The target was a YecA family protein from Gammaproteobacteria, or possibly one domain of it. Its site spanned several helices and loops, mixing acidic side chains with hydrophobic ones.

Target sequence: MNQMMNDAQLERLEDFLLAHLEEGCMPLDVAQGFLSAIVSGPQLIMPNQWLPNILGDTNFASNKEAKDIMELVMSLYSTTLAELENQDYAPMILSMEEGHEDDPLPLPYGWCEGYIIGWNMQGESALDDMAGDESAAMHLGPVAAFLMYEEDQLLNPPNETEHREAADQLANSAMALYEWWKPRRAAPTGC

The starting design, an 86-residue minibinder: SELERALELYLTLYDIFFRRWAARLGDGAAEGIDPAYVLRELVDKDSPEARRLSRKDKRQQIAAARALLRFQRVLRRNGYADRLPY

Predicted starting complex, target first:
């Protein structure tokens, strides 16, 4: 269990992130979506570049807490990378079971938000390249179904049937885009 | 229209979210429940409501409240404020 996060480690990280939402931390589902894009794209993005997105402006109570939380975040990073590399990836999509016990309503908004933030960090050219290739672009569609922009640009929100269909494709989308970039990754250019 | 579709989804999610809190609150749910209030209660470690929920249930309610707040913000900015339950 030392290289893969166990339930207690995930719960500790989740509790910390939730306690610091007002300080700008990402919730766990957003963070996992974000890291999925960070590890998938064309550039090696170093932890000092992406950690502030997950941790916001959080002040740690001690050096020990800072070390423990950063180790948990790095473990989430490593777990996410390993799952995508092995094609054994499940996006962290929560569901609402109340009133839907036989067919829970998926709530993929957090994961999709994080995922797009991560692709924006990979750069506008990365998004343009995926959008310009039909085989990659088809996998962005399910993600786009759950994005709503604050600046009066609304995506075409799905009805419930479309919602469930798009949510069901997100695992495949994440794995396919990871694989699409794999032969296209270059050595890091951040000199 | 796209705004009407967003409103429909919002009302579907709100209805599901509202039933959970109505069952917990009894008669107090008649006027609807503000997702922002629920989110603040659930992230407050001292809140009795947060302590009573399982970790799974708390995670689901936080995710639902966050989704509703996102839809609410967009719908209000586009003139749908009087169509929302609160």
């Amino acid at each position: 269990m030392n290289q893969m996060m166990n339930d207690a480690q995930l719960e500790r990280l989740e509790d910390f992130l939730l306690a610091h939402l007002e300080e700008g931390c990402m919730p766990l589902d957003v963070a996992q979506g974000f890291l999925s894009a960070i590890v998938s794209g064309p550039q090696l993005i170093m932890p000092n570049q992406w950690l502030p997105n997950i941790l916001g402006d959080t002040n740690f109570a001690s050096n020990k807490e800072a070390k423990d939380i950063m180790e948990l975040v790095m473990s989430l990073y490593s777990t996410t990378l390993a799952e995508l590399e092995n094609q054994d990836y499940a996006p962290m999509i929560l569901s609402m079971e109340e009133g839907h016990e036989d067919d829970p309503l998926p709530l993929p908004y957090g994961w999709c938000e994080g995922y797009i933030i991560g692709w924006n960090m990979q750069g506008e050219s990365a998004l343009d390249d995926m959008a310009g290739d039909e085989s990659a672009a088809m996998h962005l569609g399910p993600v786009a179904a759950f994005l709503m922009y604050e600046e009066d640009q609304l995506l075409n929100p799905p009805n419930e049937t479309e919602h469930r269909e798009a949510a069901d494709q997100l695992a495949n989308s994440a794995m396919a885009l990871y694989e699409w970039w794999k032969p296209r990754r270059a050595a890091p250019t951040g000199c | 229209s796209e705004l009407e579709r967003a409103l429909e989804l919002y009302l579907t999610l709100y209805d599901i979210f509202f039933r959970r809190w109505a069952a917990r609150l009894g008669d107090g749910a008649a006027e609807g429940i503000d997702p922002a209030y629920v989110l603040r209660e659930l992230v407050d470690k001292d809140s009795p409501e947060a302590r009573r929920l399982s970790r799974k249930d708390k995670r689901q309610q936080i995710a639902a409240a966050r989704a509703l707040l996102r839809f609410q913000r967009v719908l209000r900015r586009n003139g749908y404020a009087d169509r929302l339950p609160y």

Every structure and every effect on binding reported here came from computation, not from experiment. Each round tested one swap on the incumbent, the best design up to that point.

Round 1 swapped Val43 to Tyr in the binder's third helix. The starting design could not be placed reliably on the target, so the valine had no assignable contacts. Edited this way, the binder was predicted to bind less strongly. Its placement remained uncertain, leaving no contacts to explain the decline, and Val43 stayed.

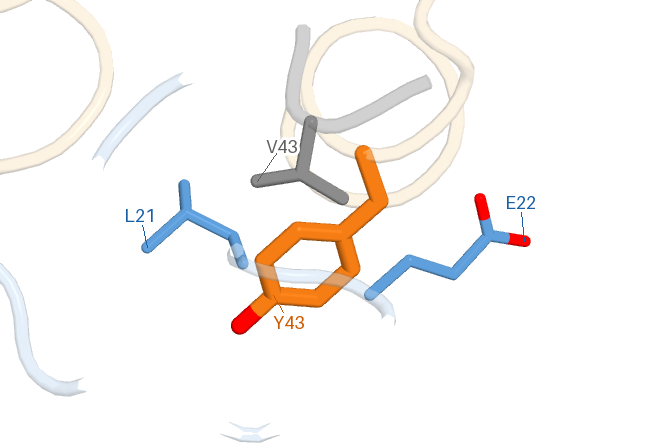
Val43 to Tyr near target Leu21 and Glu22, with the old binder laid onto the new pose; in close-ups the old side chain is gray, the new one orange and target residues blue. Here and below, any dashes link polar atoms that lie close in one sampled model; a bond that most other predictions lack is treated as absent in the text.

Round 2 swapped Leu9 to Gln in the first helix, where the leucine's partners were likewise unknown. According to the prediction, this variant bound far better than the incumbent. The binder now had a defined pose, with Gln9 hydrogen bonded to the backbone of target Pro158. An amide can pair with exposed loop backbone as leucine cannot, which may have helped anchor the helix. Gln9 was carried forward.

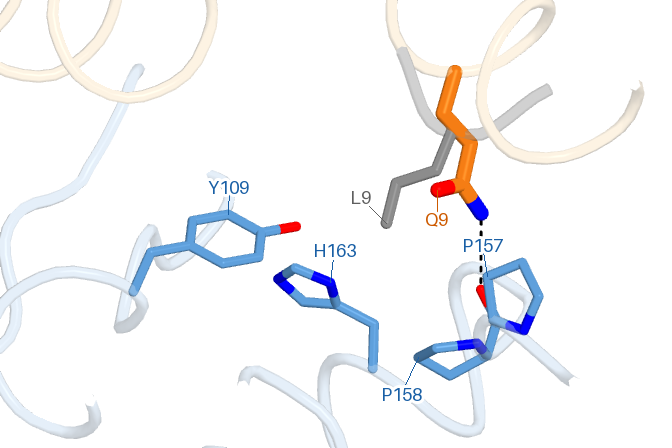
Leu9 to Gln, with target Tyr109, Pro157, Pro158 and His163.

Round 3 swapped Arg55 to Tyr in the fifth helix. The arginine had rested against target Glu11 and formed salt bridges with Glu11, Glu14 and Asp15. The computed effect on target engagement was a large reduction. Tyrosine touched Glu11 and Glu14 but could not pair with their charges, the likely cause. New salt bridges elsewhere, from binder Lys58 to target Asp15 and binder Arg66 to target Glu113, did not compensate.

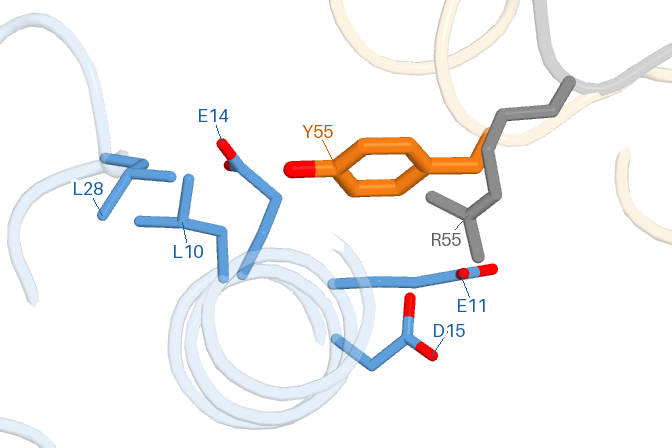
Arg55 to Tyr, with target Glu11, Glu14 and Asp15.

Round 4 swapped Arg55 to His, replacing the same arginine at the target's acidic cluster. Compared with the incumbent, this produced far looser predicted binding, and no dependable pose emerged. Histidine is shorter and mostly uncharged at neutral pH, so both replacements suggested a need for a long, positive side chain. Arg55 stayed.

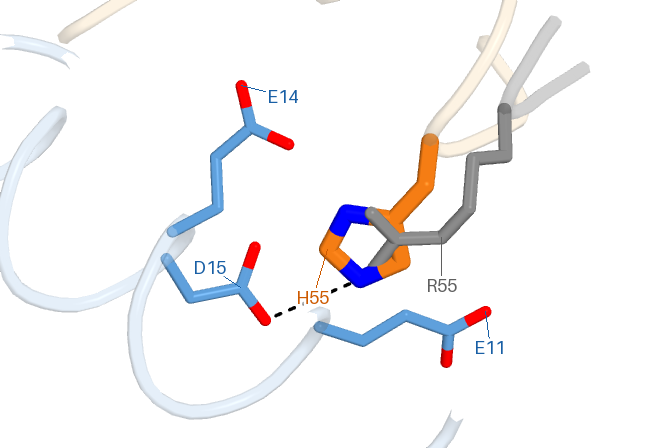
Arg55 to His, with target Glu11, Glu14 and Asp15.

Round 5 swapped Phe71 to Leu in the fifth helix, where the ring had lain against target Tyr109 and Met148. With this swap, the binder was expected to bind less strongly. Leucine kept the contact with Met148 but lost Tyr109. The larger aromatic side chain probably spanned this hydrophobic patch better, and it was retained.

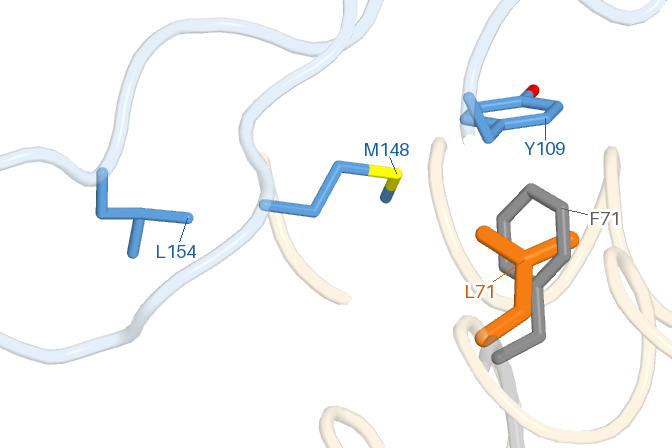
Phe71 to Leu, with target Tyr109, Met148 and Leu154.

Round 6 swapped Gln60 to Tyr, also in the fifth helix. The glutamine had touched target Ser95 and Glu97, hydrogen bonding to the latter. The variant was modelled as binding far worse than the incumbent. Its position on the target became uncertain, perhaps because a rigid ring could not fit where a slender amide had met the loop. Gln60 stayed.

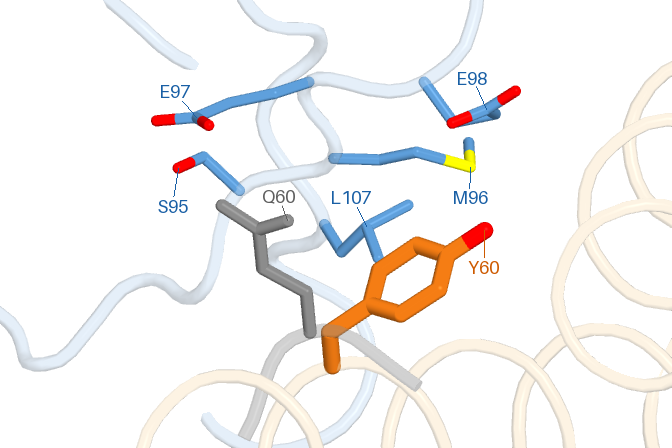
Gln60 to Tyr, with target Ser95, Met96, Glu97 and Glu98.

Round 7 swapped Arg66 to Tyr, further along that helix. The arginine had leaned on target Pro27 and made a salt bridge with Asp29. Predicted engagement fell sharply relative to the incumbent. With no trustworthy pose to inspect, lost charge and poorly accommodated bulk were both plausible causes. The swap was dropped.

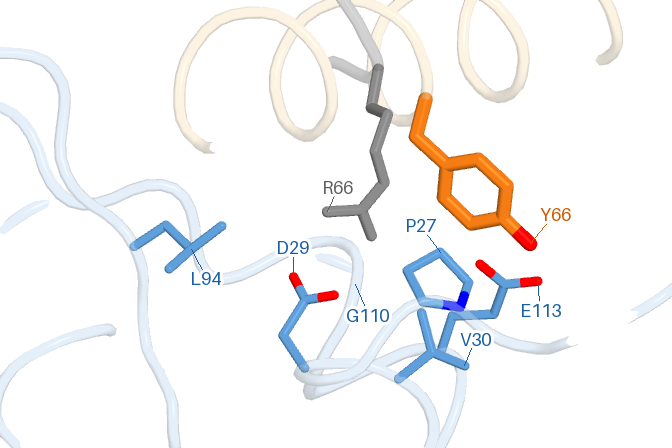
Arg66 to Tyr, with target Pro27, Asp29, Val30 and Glu113.

Round 8 swapped Glu2 to Ala at the start of the first helix, where the glutamate had contacted target Leu155. Set against the incumbent, this gave tighter computed binding. Alanine only grazed target Leu154, Leu155 and Pro157, so new contacts did not explain the gain. Removing a negative charge from a binder facing an acidic target may have eased repulsion. Ala2 joined Gln9 in the incumbent.

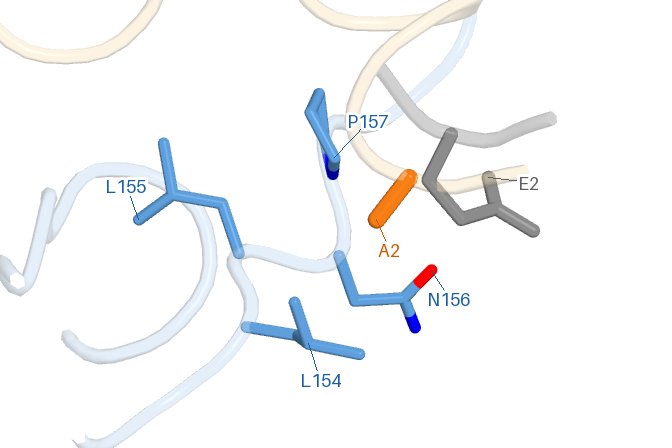
Glu2 to Ala, with target Leu154, Leu155, Asn156 and Pro157.

Round 9 swapped Lys58 to Arg in the fifth helix. The lysine had made no lasting contact with the target. So edited, the binder was predicted to bind more strongly. Arg58 formed a salt bridge with target Asp15, while binder Lys45 gained contact with that aspartate and binder Arg5 with target Pro158. Since the charge was unchanged, arginine's longer reach and broad guanidinium group probably made the difference. Arg58 was carried forward.

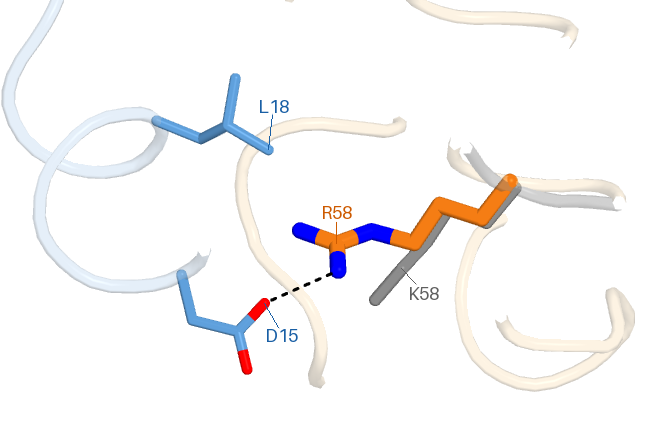
Lys58 to Arg, with target Asp15 and Leu18.

Round 10 swapped Arg58 to His, replacing the residue now paired with target Asp15. In the prediction, this variant bound worse than the incumbent. Histidine made no salt bridge and merely brushed target Leu18; among other shifts, binder Lys45 lost its contact with Asp15. Of the residues tried here, apparently only arginine had both the charge and the reach to hold the aspartate, and it stayed.

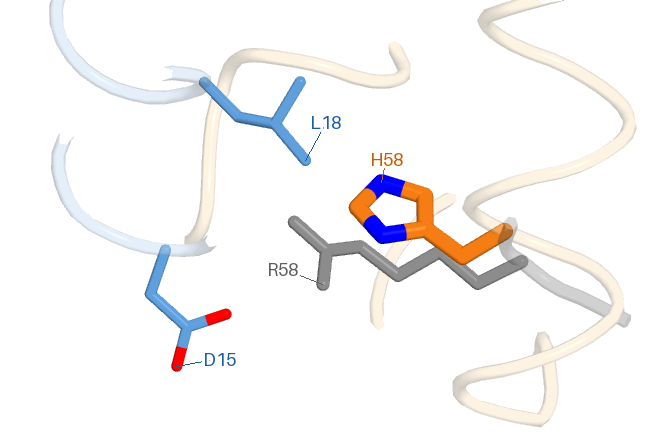
Arg58 to His, with target Asp15 and Leu18.

Round 11 swapped Arg20 to His in the first helix. The arginine had lain against target Glu98 and formed a salt bridge with it. Modelled engagement was comparable to the incumbent's. Histidine still touched Glu98 without the bridge, and contacts appeared elsewhere, including a hydrogen bond from binder Gln60 to the backbone of target Ser95. Either the bridge contributed little or these gains offset its loss. The incumbent was unchanged.

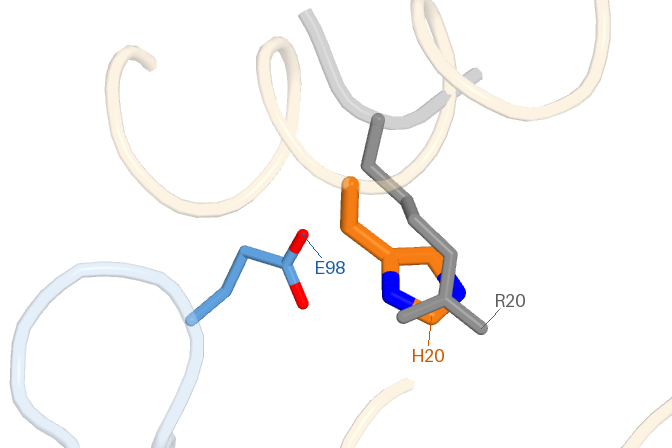
Arg20 to His, with target Glu98.

Round 12 swapped Val43 to Phe. In the current incumbent, this third-helix valine sat against target Leu18. The swap produced far looser predicted binding, and the binder no longer settled into a clear pose. Together with the tyrosine in round 1, this suggested room for a small hydrophobic side chain but not an aromatic ring. Val43 stayed.

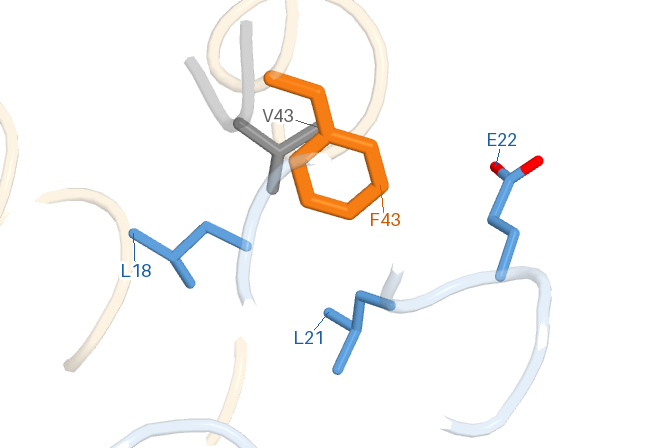
Val43 to Phe, with target Leu18, Leu21 and Glu22.

Round 13 swapped Ile16 to His in the first helix, where the isoleucine had nestled against target Met96, Glu98 and Gly99. The edited binder was expected to bind about as strongly as before. Histidine kept Glu98 and Gly99 but lost Met96, while changes elsewhere included a hydrogen bond from binder Arg5 to target Asn156. The position seemed to tolerate a more polar residue, though the swap was not adopted.

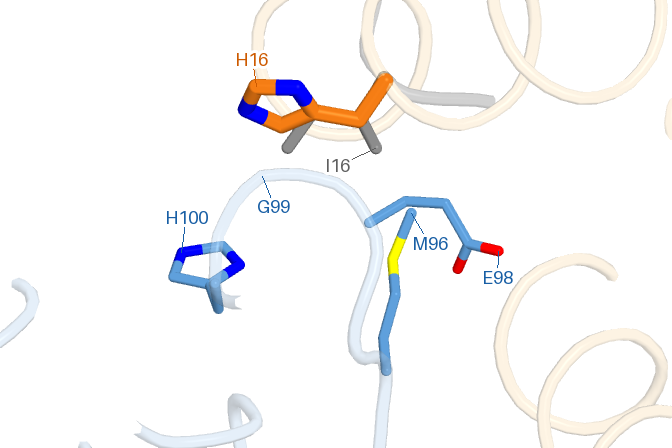
Ile16 to His, with target Met96, Glu98, Gly99 and His100.

Round 14 swapped Arg40 to Trp in the third helix. The arginine had only skimmed target Glu22. According to the prediction, the variant bound far worse than the incumbent, and it could not be placed with confidence. So faint an original contact did not explain so large a loss. Tryptophan's bulk or weaker long-range attraction to the acidic surface might have been responsible. Arg40 stayed.

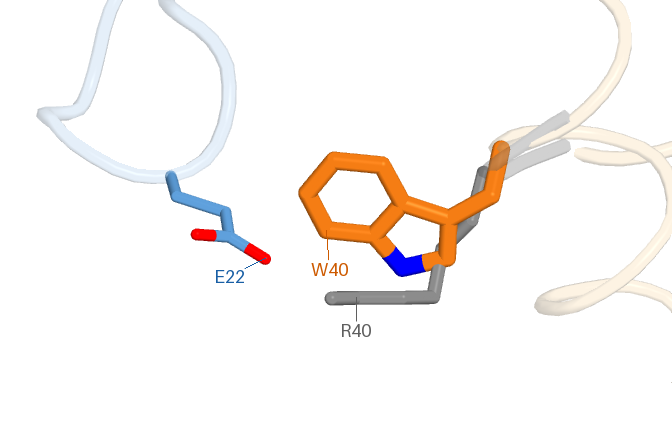
Arg40 to Trp, with target Glu22.

Round 15 swapped Gln9 to Tyr. In this incumbent, the glutamine hydrogen bonded to target Asn156 and the backbone of Pro157. The computed effect was reduced engagement. Tyrosine bonded to target His163 instead, and binder Arg5 moved from target Pro158 to Asn156. Glutamine, which was kept, had now outranked both leucine and tyrosine, probably because it placed a polar group at a suitable distance from the loop backbone.

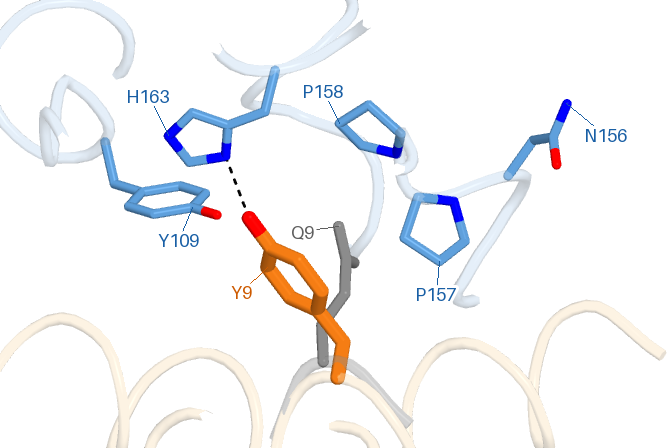
Gln9 to Tyr, with target Asn156, Pro157, Pro158 and His163.

Round 16 swapped Arg66 to Ala, shortening the side chain that met target Pro27 and Asp29. Compared with the incumbent, this gave looser modelled binding. Alanine had no consistent target partner, which suggested that the arginine's packing and salt bridge were useful in themselves. The steeper fall with tyrosine may have reflected an added cost of bulk, although that round used an earlier incumbent. Arg66 stayed.

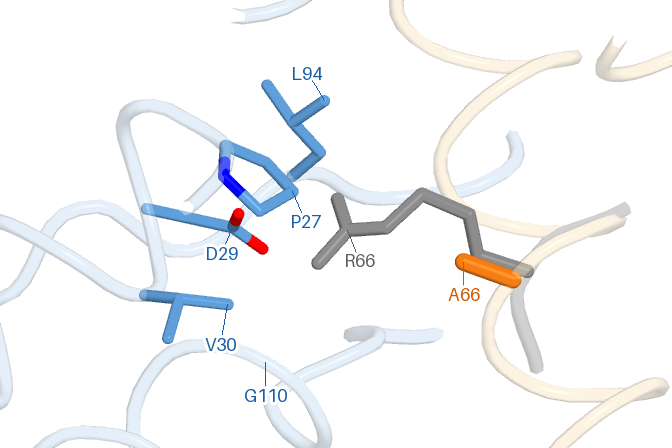
Arg66 to Ala, with target Pro27, Asp29 and Val30.

Round 17 swapped Arg70 to Ile in the fifth helix. The arginine had rested on target Tyr109 and formed a salt bridge with Glu113. With isoleucine there, the binder was predicted to bind less strongly. The new side chain touched target Met148 instead, and that hydrophobic contact apparently could not replace the charge pairing and the packing against the ring. Arg70 was retained.

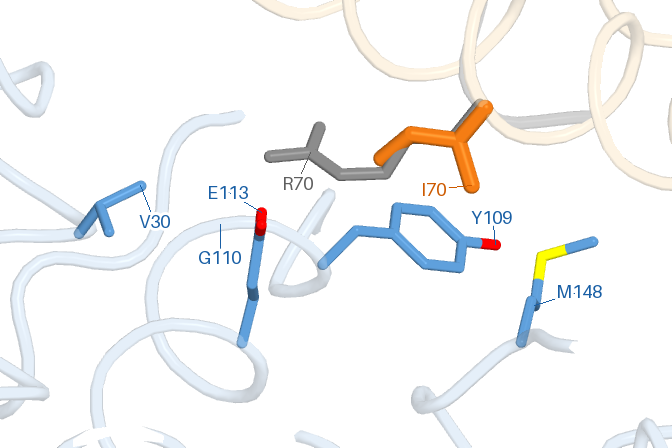
Arg70 to Ile, with target Tyr109, Glu113 and Met148.

Round 18 swapped Arg20 to Val, again replacing the first-helix partner of target Glu98. The variant was computed to bind about as well as the incumbent. Valine touched target Met96 and Glu98, while binder Leu3 and Arg5 gained contacts with target Leu154 and Asn156, respectively. As with histidine, the salt bridge appeared dispensable, perhaps because other contacts could substitute. The incumbent stood.

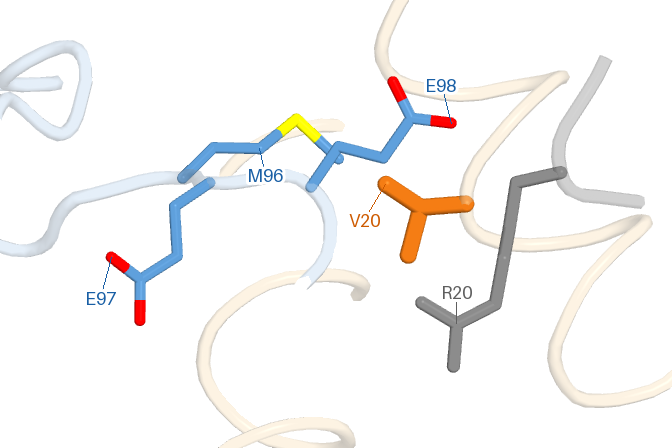
Arg20 to Val, with target Met96, Glu97 and Glu98.

The best design overall was the incumbent from round 9, combining Leu9 to Gln, Glu2 to Ala and Lys58 to Arg. It was predicted to bind far better than the start, with a confidently modelled interface.

Final sequence: SALERALEQYLTLYDIFFRRWAARLGDGAAEGIDPAYVLRELVDKDSPEARRLSRKDRRQQIAAARALLRFQRVLRRNGYADRLPY

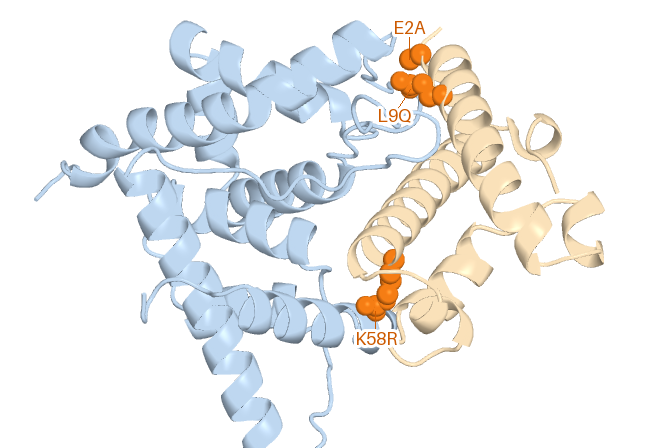
The whole final complex, with the target pale blue, the binder pale orange and the side chains that differ from the start as orange spheres.

The predictions favored a binder whose fifth helix presented long, positive side chains to the target's acids: Arg55 to Glu11, Glu14 and Asp15, Arg58 to Asp15, Arg66 to Asp29, and Arg70 to Glu113. Binder Lys56 and Arg59 also formed salt bridges, with target Glu97 and Glu14 respectively, but were never varied. At the target's loops, glutamine was preferred, with binder Gln9 beside target Asn156 and Pro157 and binder Gln60 beside target Glu97. The favored hydrophobic contacts were an aromatic ring at binder position 71, across target Tyr109 and Met148, and a compact valine at binder position 43, against target Leu18.

Elsewhere on the binder, alanine was favored over glutamate at position 2, and positions 16 and 20 tolerated the swaps tried. The predictions argued against giving up the arginines at 55, 58, 66 and 70, and against putting large aromatic side chains at 9, 40, 43, 55, 60 or 66.